Shaping a helical minibinder against a SnoaL-like domain-containing protein

The surface we are looking at belongs to a SnoaL-like domain-containing protein. It runs from the helices near the start of the chain, across another helix and onto several strands, with hydrophobic side chains in the middle and polar ones around the rim. A 63-residue minibinder covered it with two helices. Every structure and binding outcome here was computed, and none was measured in an experiment.

The target sequence: MVAEKNLDQLHTIVHPDAVFRSPMSISAYATAPALILALSTVIQVFENFTYHRQLASDDGLNLMLEFSANVGDKQLKGIDLIRFNDEGRIVDFEVMVRPLSGLQALGAEMGRRLAEAMPAFKVKG

The starting binder: NIEGMSKEEKRLLRLRLVFRFFRLMREAEERIEASGLGDEEKKKARIESVDAYAERHSKAAAV

Predicted complex (target, then binder):
Amino acid sequence: MVAEKNLDQLHTIVHPDAVFRSPMSISAYATAPALILALSTVIQVFENFTYHRQLASDDGLNLMLEFSANVGDKQLKGIDLIRFNDEGRIVDFEVMVRPLSGLQALGAEMGRRLAEAMPAFKVKG
Amino acid sequence: NIEGMSKEEKRLLRLRLVFRFFRLMREAEERIEASGLGDEEKKKARIESVDAYAERHSKAAAV
């Protein structure tokens, strides 16, 4: 109930049709609820999360954030590649991760937590 | 209005949005964690919060 009110504020930041692109699948997940569920879950999984380099495209609509984290005893690095529309709302959120052992640990934890909920959001094609 | 902003100002604006996005999600998670619910009830509450979000906001996108 109170958690629902905090999530409502995300509507001003995330476009309803936003897509989330998991490092485990070439197919994206639509829409904003999928993006929110995936990212709220990953913040429970990551430990020692730290941002490093930050880059942006010249028009300011694409942002790259480099991060590091642990999943259990596996260390990983990755990037969040985030695109905004002209209104300043997120329309695309893509995650890439290395090395393979870190990606596998992340994928296992995300799959365990989201196996039943996320398939309904998978983009076909 | 971003048209008059420098490249650095645009980058900082987008960073603030991303950090606010994650702060809001983290605050929602912390409230669930503080709820006193068992683990299965917390998992259900997280999914229900996202479902409620979808119900309130997906209809605005359908117009």
């Amino acid at each position: 109930m109170v958690a629902e009110k905090n999530l409502d504020q995300l509507h001003t930041i995330v476009h309803p049709d936003a897509v989330f692109r998991s490092p485990m699948s070439i197919s994206a997940y639509a829409t904003a609820p999928a993006l929110i569920l995936a990212l709220s879950t990953v913040i429970q999984v990551f430990e020692n999360f730290t941002y490093h380099r930050q880059l942006a495209s010249d028009d300011g609509l694409n942002l790259m954030l480099e991060f590091s984290a642990n999943v259990g005893d596996k260390q990983l690095k990755g990037i969040d590649l985030i695109r905004f529309n002209d209104e300043g709302r997120i329309v695309d959120f893509e995650v890439m991760v290395r090395p393979l052992s870190g990606l596998q640990a992340l994928g296992a934890e995300m799959g365990r937590r989201l196996a039943e909920a996320m398939p309904a959001f998978k983009v076909k094609g | 209005n971003i048209e008059g902003m420098s490249k650095e100002e645009k980058r900082l604006l987008r960073l603030r949005l991303v950090f606010r996005f994650f702060r809001l999600m983290r605050e929602a998670e912390e409230r669930i964690e503080a709820s006193g619910l068992g683990d299965e009830e917390k998992k259900k509450a997280r999914i229900e919060s996202v479902d409620a979000y979808a119900e309130r906001h997906s209809k605005a996108a359908a117009v």

Binder helix 1 lay across target L10, I13 and L39 and reached the strands, while helix 2 sat against target D8, H11 and P33. Each variant was built on the running best, and all changes were in the binder.

Carrying V18A/F21A, the predicted complex appeared far more stable than the starting one. Binder F21 had pressed into target L10, I13, V14, L35 and L39, whereas alanine reached only I13. Binder V18 had rested on target I82, which A18 merely grazed, and binder F22 gained target Y51 and L65. Trimming may have relieved crowding under helix 1, though neither change was tested alone. Both were carried forward.

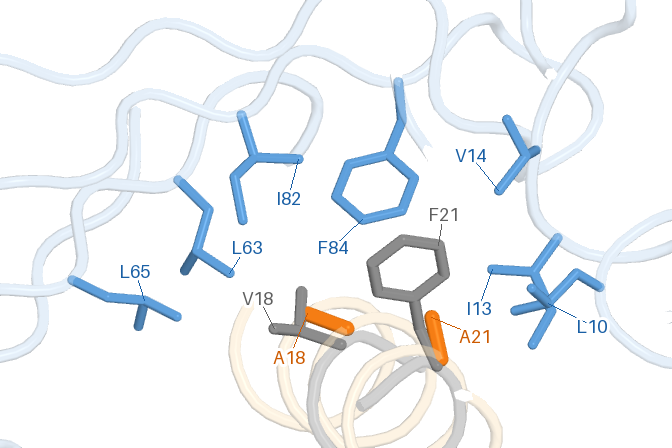
V18A and F21A, with old side chains gray, new ones orange and target residues, including L10, I13 and I82, blue. These views use one predicted model apiece and draw its polar contacts as dashes; the text counts only contacts that most of the models share.

The K10T/F19R/M25R variant looked like a far worse predicted binder than the running best. It had no reliable placement on the target. Binder M25 had lain against target L10, I36 and L39, and binder F19 against target Y51, while K10 was peripheral. Burying charged arginines in such surroundings was probably costly.

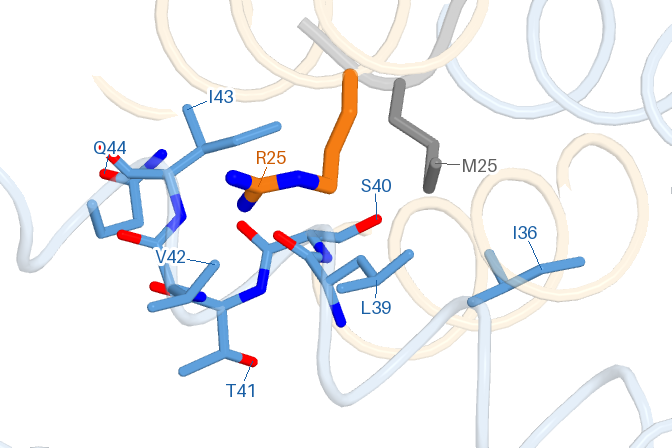
M25R laid onto the earlier pose, near target I36, L39 and S40.

For V50P/Y53F/H57L, predicted binding was greatly weakened, and the binder's position became uncertain. Binder V50 had covered target P33 and L37, Y53 had hydrogen-bonded to the backbone of target H11, and H57 to target D8. Phenylalanine and leucine side chains cannot make those bonds, and proline disrupts helices, so any of the three could have hurt.

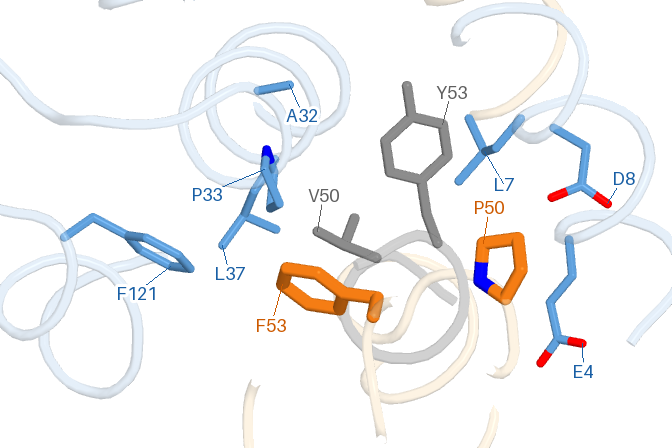
Y53F and V50P laid onto the earlier pose, near target D8, P33 and L37.

With R20V/F22L/E29D, the modelled complex appeared much less stable than the running best. Binder V20 kept target I13 but lost the arginine's hydrogen bond to target Q9. Binder F22 had fitted against target Y51, L65 and F93, a patch that leucine hardly reached. Binder D29 still bonded to target Q44 but left S40 and I43. All three side chains may simply have been too short.

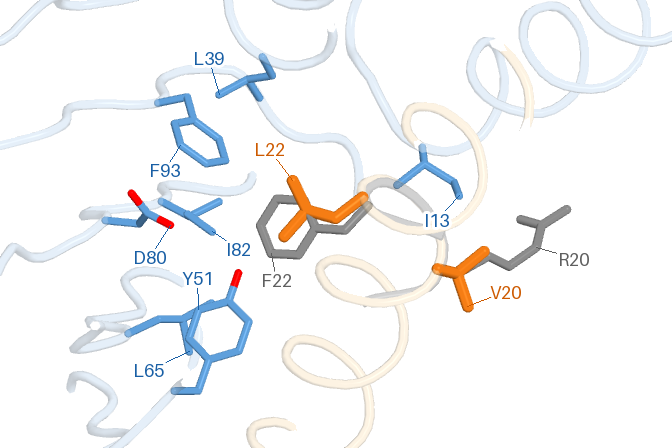
F22L and R20V with target I13, Y51, L65 and F93.

The E33T/A54M variant was predicted to be a much poorer binder. Binder M54 touched target P33 as alanine had, while T33 drew back from target Q44. Next to position 54, binder Y53 lost its hydrogen bond to the target H11 backbone, so the bulkier methionine may have nudged helix 2 out of place.

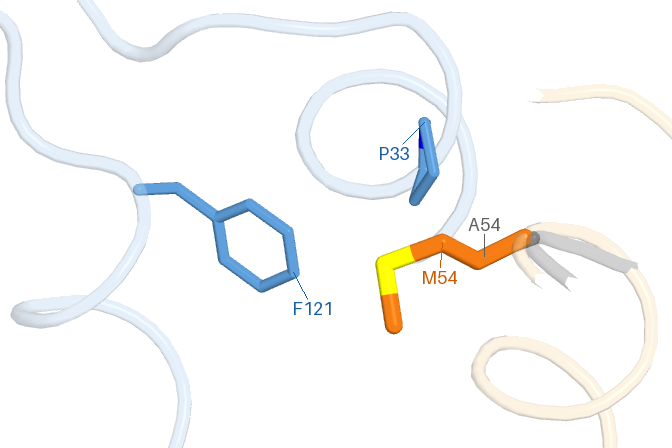
A54M beside target P33 and F121.

For L24M/M25Q/V50L/H57A, computed binding fell sharply, and no dependable arrangement emerged. Glutamine put a polar amide where binder M25 had met target L10, I36 and L39, and alanine could not keep the bond from binder H57 to target D8. These seemed likelier causes than the two hydrophobic swaps, but the effects could not be separated.

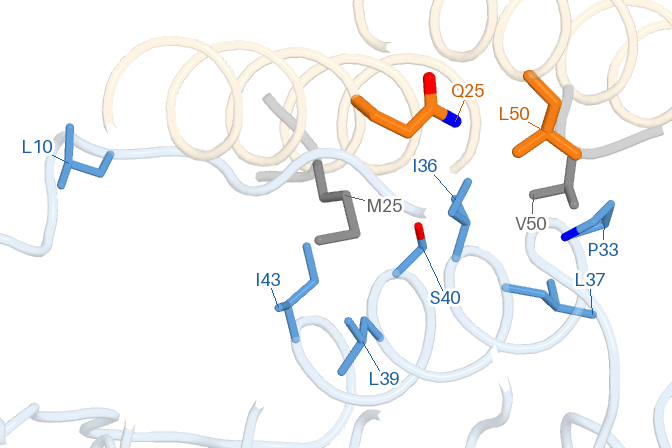
M25Q and V50L with target L10, P33, L37 and L39.

Carrying S49N/V50Y/Y53F/H57E, the complex was predicted to be far less stable, and its geometry was unresolved. Binder S49 had been marginal, but glutamate at 57 would face the like charge of target D8. Position 53 also lost its hydroxyl, and position 50 had to fit a large ring beside target P33 and L37.

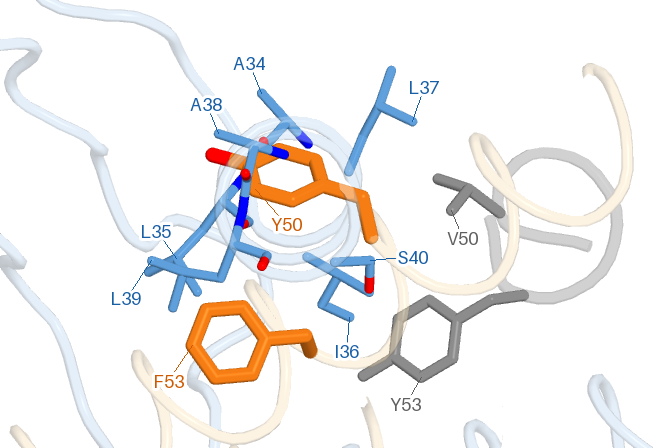
Y53F and V50Y laid onto the earlier pose, near target I36, L37 and S40.

The E33Y/Y53F variant looked like a far worse binder in the prediction. Binder Y33 touched target Q44 as glutamate had. Binder F53 kept the tyrosine's packing with target L7, D8, L10, H11 and I36, but lost the hydrogen bond to the H11 backbone. That pointed to the hydroxyl, although binder E29 also lost its bond to target Q44, and E33Y may have shared the blame.

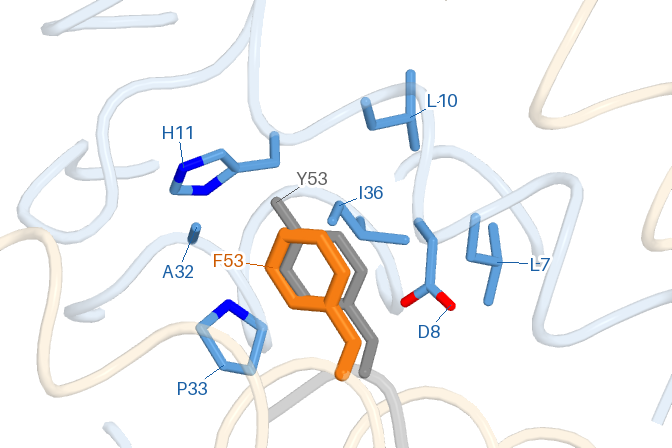
Y53F among target L7, D8, L10, H11 and I36.

With E3K/E48A/V50L/A52I, predicted binding was much weaker, and the binder could not be placed with confidence. Binder E3 and E48 had contributed little contact, whereas V50 had met target P33 and L37, and binder A52 had met target E4. Larger side chains there may have fitted badly, though the contacts did not settle it.

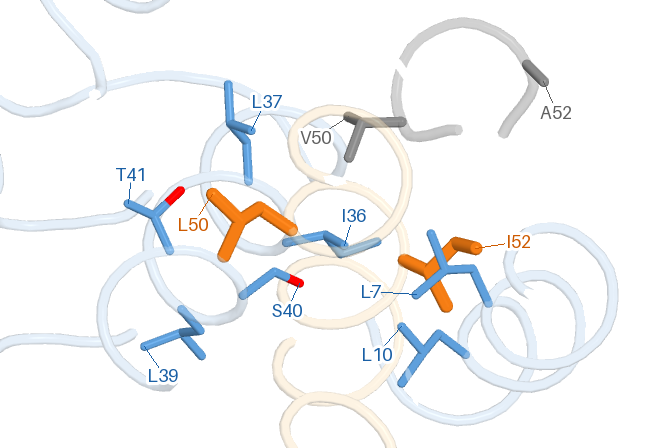
V50L and A52I laid onto the earlier pose, near target L7, I36 and L37.

Carrying L24E/E29Q/Y53F/H57L, the computed complex appeared far less stable, with no trustworthy pose. Glutamate brought a charge to where binder L24 had covered target Q9 and L10. Binder Q29 could in principle still bond to target Q44, but helix 2 again lacked the groups that had hydrogen-bonded from positions 53 and 57.

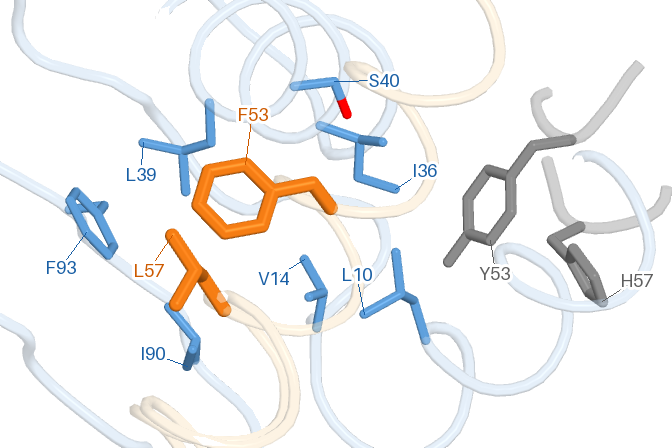
Y53F and H57L laid onto the earlier pose, near target L10, I36 and L39.

The A21M/M25I/S58V variant looked like a better predicted binder than the running best. Where binder A21 had reached only target I13, methionine also met L10, V14, L39, I90 and F93. Its flexible chain plausibly filled this pocket more comfortably than the original rigid phenylalanine. Binder I25 kept target L10 and L39 and traded I36 for S40, while binder V58 settled on target P16 and P33. Any of the three may have helped, and all were kept.

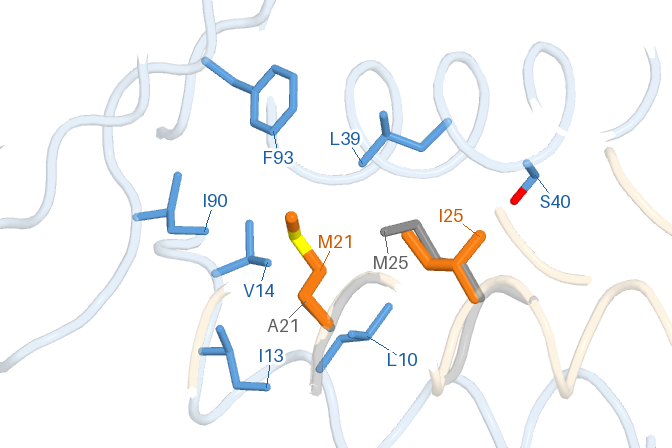
A21M and M25I with target L10, V14, L39, I90 and F93.

For F22V/V50Y/Y53S, predicted binding dropped far below the new running best. Binder Y50 added target L7 and I36 and a hydrogen bond to target S40. But binder V22 gave up the phenylalanine's packing on target L39, Y51, L65 and F93, and binder S53 only skimmed target H11. The new ring apparently could not repay the loss of two established ones.

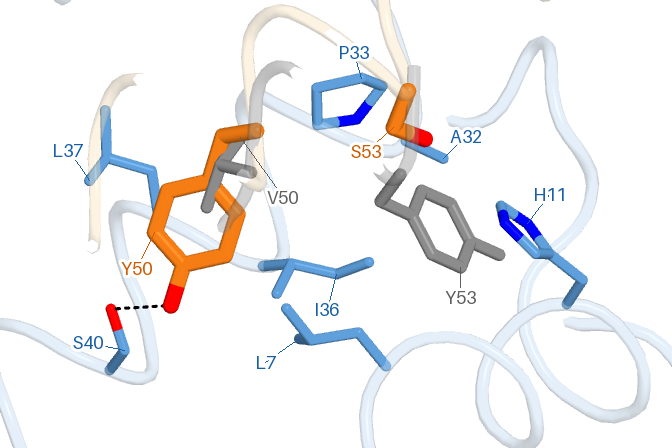
Y53S and V50Y with target L7, H11, I36 and S40.

With E27P/A28V/I32V/A52L, the modelled complex appeared much less stable and had no well-defined arrangement. Binder A28 had sat against target A3 and L7, binder I32 against target A3, and binder A52 against target E4. Extra bulk at the two alanines may have crowded this target helix, and proline may have kinked binder helix 1.

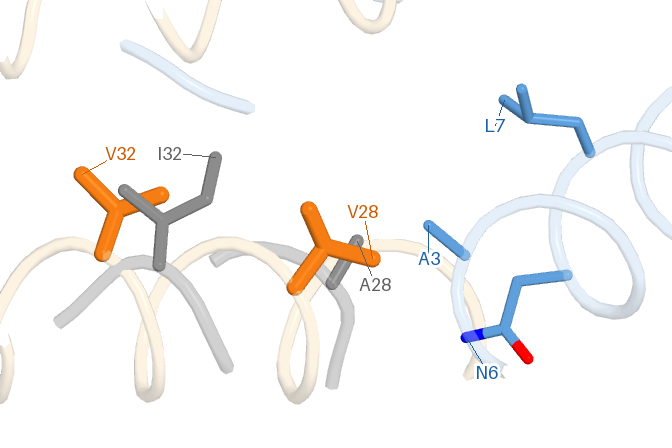
A28V and I32V beside target A3, N6 and L7.

The M21A/E29Q/Y53F/A54F variant was predicted to bind far worse, and its placement was uncertain. It removed both the pocket-filling methionine and the hydroxyl of binder Y53. It also put a large ring where binder A54 had touched target P33, and altered binder E29 beside target S40 and I43. Lost contacts and crowding could both have contributed.

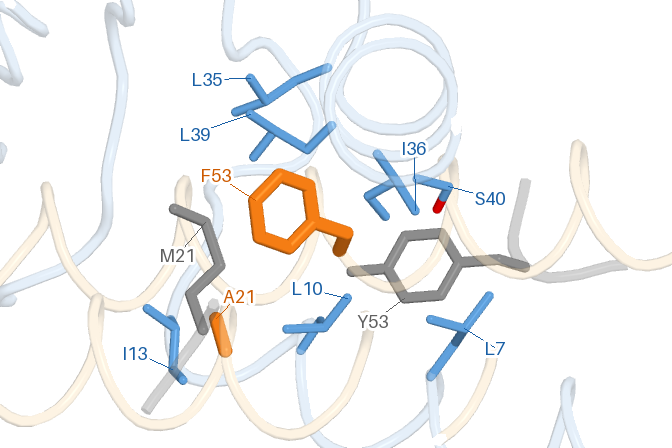
Y53F and M21A laid onto the earlier pose, near target L10, I13 and L39.

For L17P/E27L/K43Q/R56L, predicted binding was weakened relative to the running best. The binder took a different pose, with P17 against target L61, F84 and G88, where leucine had met I13 and F84. Binder Q43 bonded to the backbone of target I43, but binder L27 and L56 made no lasting contact. Losing the salt bridge from binder R56 to target D8, or straining helix 1 with proline, could explain the decline.

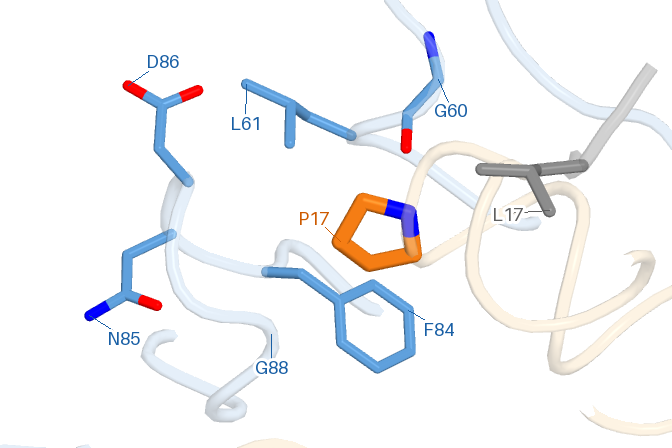
L17P with the old binder laid onto the new pose, near target L61, F84 and G88.

Carrying L24E/H57L, the predicted complex appeared far less stable. Binder E24 kept target L10 but lost Q9 and a backbone hydrogen bond to target N6. Binder L57 touched target H11, P16 and P33, yet could not bond to target D8. The added packing seemingly did not offset the lost bonds and a charge beside a hydrophobic patch.

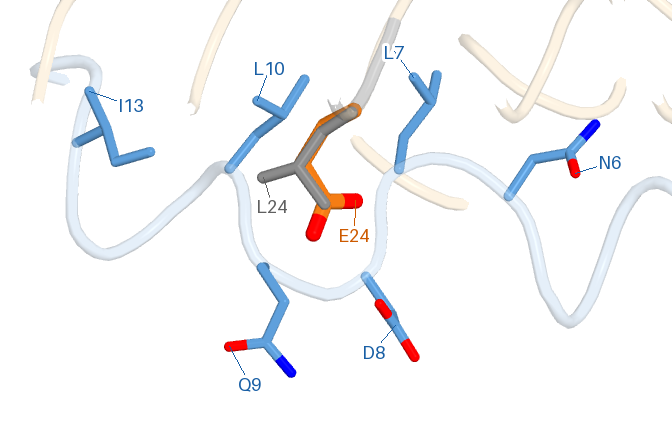
L24E beside target N6, Q9 and L10.

The E33A/E48D/D51R/A54G variant looked like a better binder in the prediction. Binder A33 and D48 let go of faint contacts with target Q44 and E4, and binder R51 just brushed target A117. Binder G54 eased off target P33, while binder V58 gained target T31. Glycine may have let helix 2 settle, or shedding negative charge may have helped, but these small shifts did not clearly explain the gain. All four changes were carried forward.

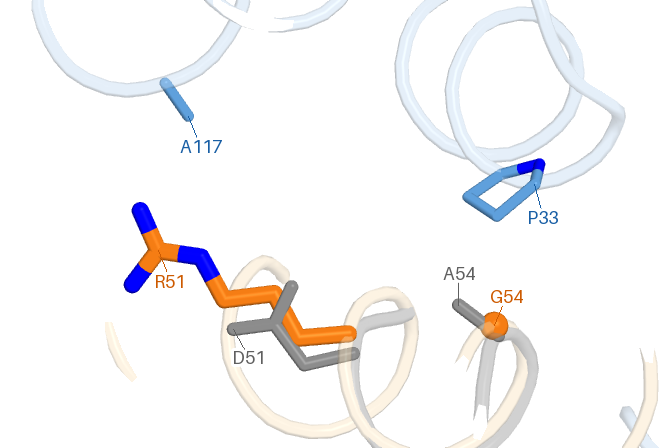
A54G and D51R with target P33 and A117.

For L15D/R26Y/K43R/H57E, computed binding was greatly weakened, and no convincing pose was found. Binder R26 and K43 had been at the fringe. Aspartate, however, put a charge where binder L15 had covered target Q54 and L63, and glutamate at 57 would probably repel target D8, the histidine's former partner.

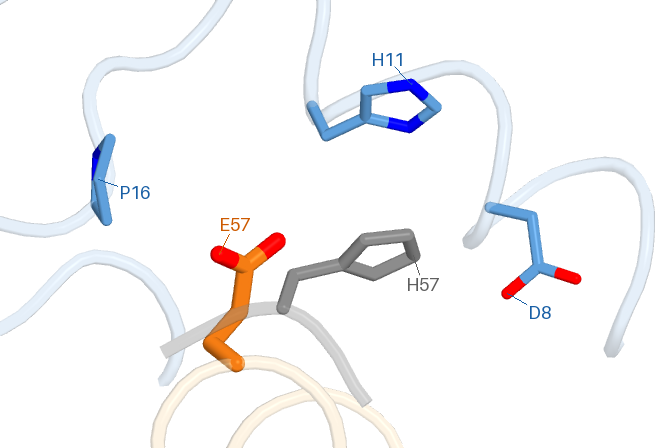
H57E beside target D8, H11 and P16.

With F19L/M21Y/I25M/R26M, the modelled complex appeared far less stable, and its structure was unreliable. Tyrosine returned a rigid ring, now with a polar tip, to the pocket around target V14, L39 and F93, while binder position 19 lost the ring that had lain on target Y51 and Q54. Methionine at 25 had been tolerated earlier and binder R26 was peripheral, so those changes seemed less suspect.

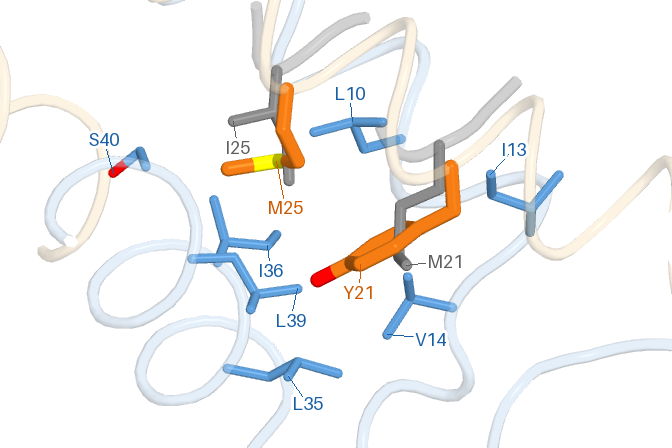
M21Y and I25M with target L10, I13, V14 and L39.

The overall best design therefore carried V18A/F21M/M25I/E33A/E48D/D51R/A54G/S58V. It was predicted to bind far better than the start, with a confidently modelled interface.

Its sequence: NIEGMSKEEKRLLRLRLAFRMFRLIREAEERIAASGLGDEEKKKARIDSVRAYGERHVKAAAV

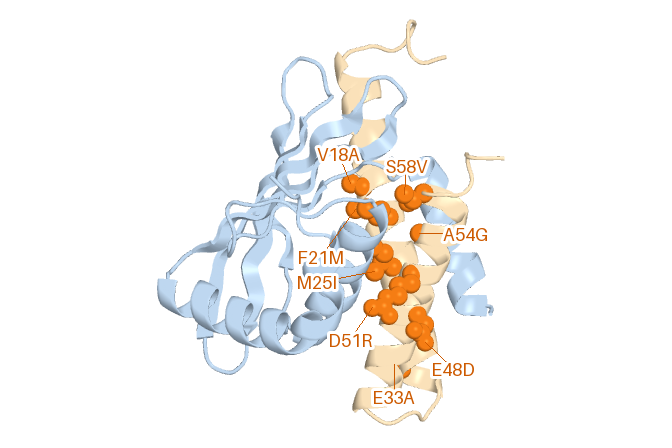
The whole final complex, with the target pale blue, the binder pale orange and side chains that differ from the start as orange spheres.

So what did this target want from a binder? Changes always came in groups, so each preference is an inference. On binder helix 1, the predictions favored a hydrophobic face: flexible methionine at 21, in the pocket lined by target L10, V14, L39 and F93, phenylalanines at 19 and 22, aliphatic side chains at 15, 24 and 25, and small ones at 18 and 28. On helix 2, they favored tyrosine at 53, with its hydroxyl on the target H11 backbone, and valines at 50 and 58 flanking a very small residue at 54 over target P33. At the rim, they favored binder R56 and H57 facing target D8, and binder R20 facing target Q9. They went against charged or polar groups on the hydrophobic face, a ring at 21, bulk at 54, an acid at 57 and proline within either helix.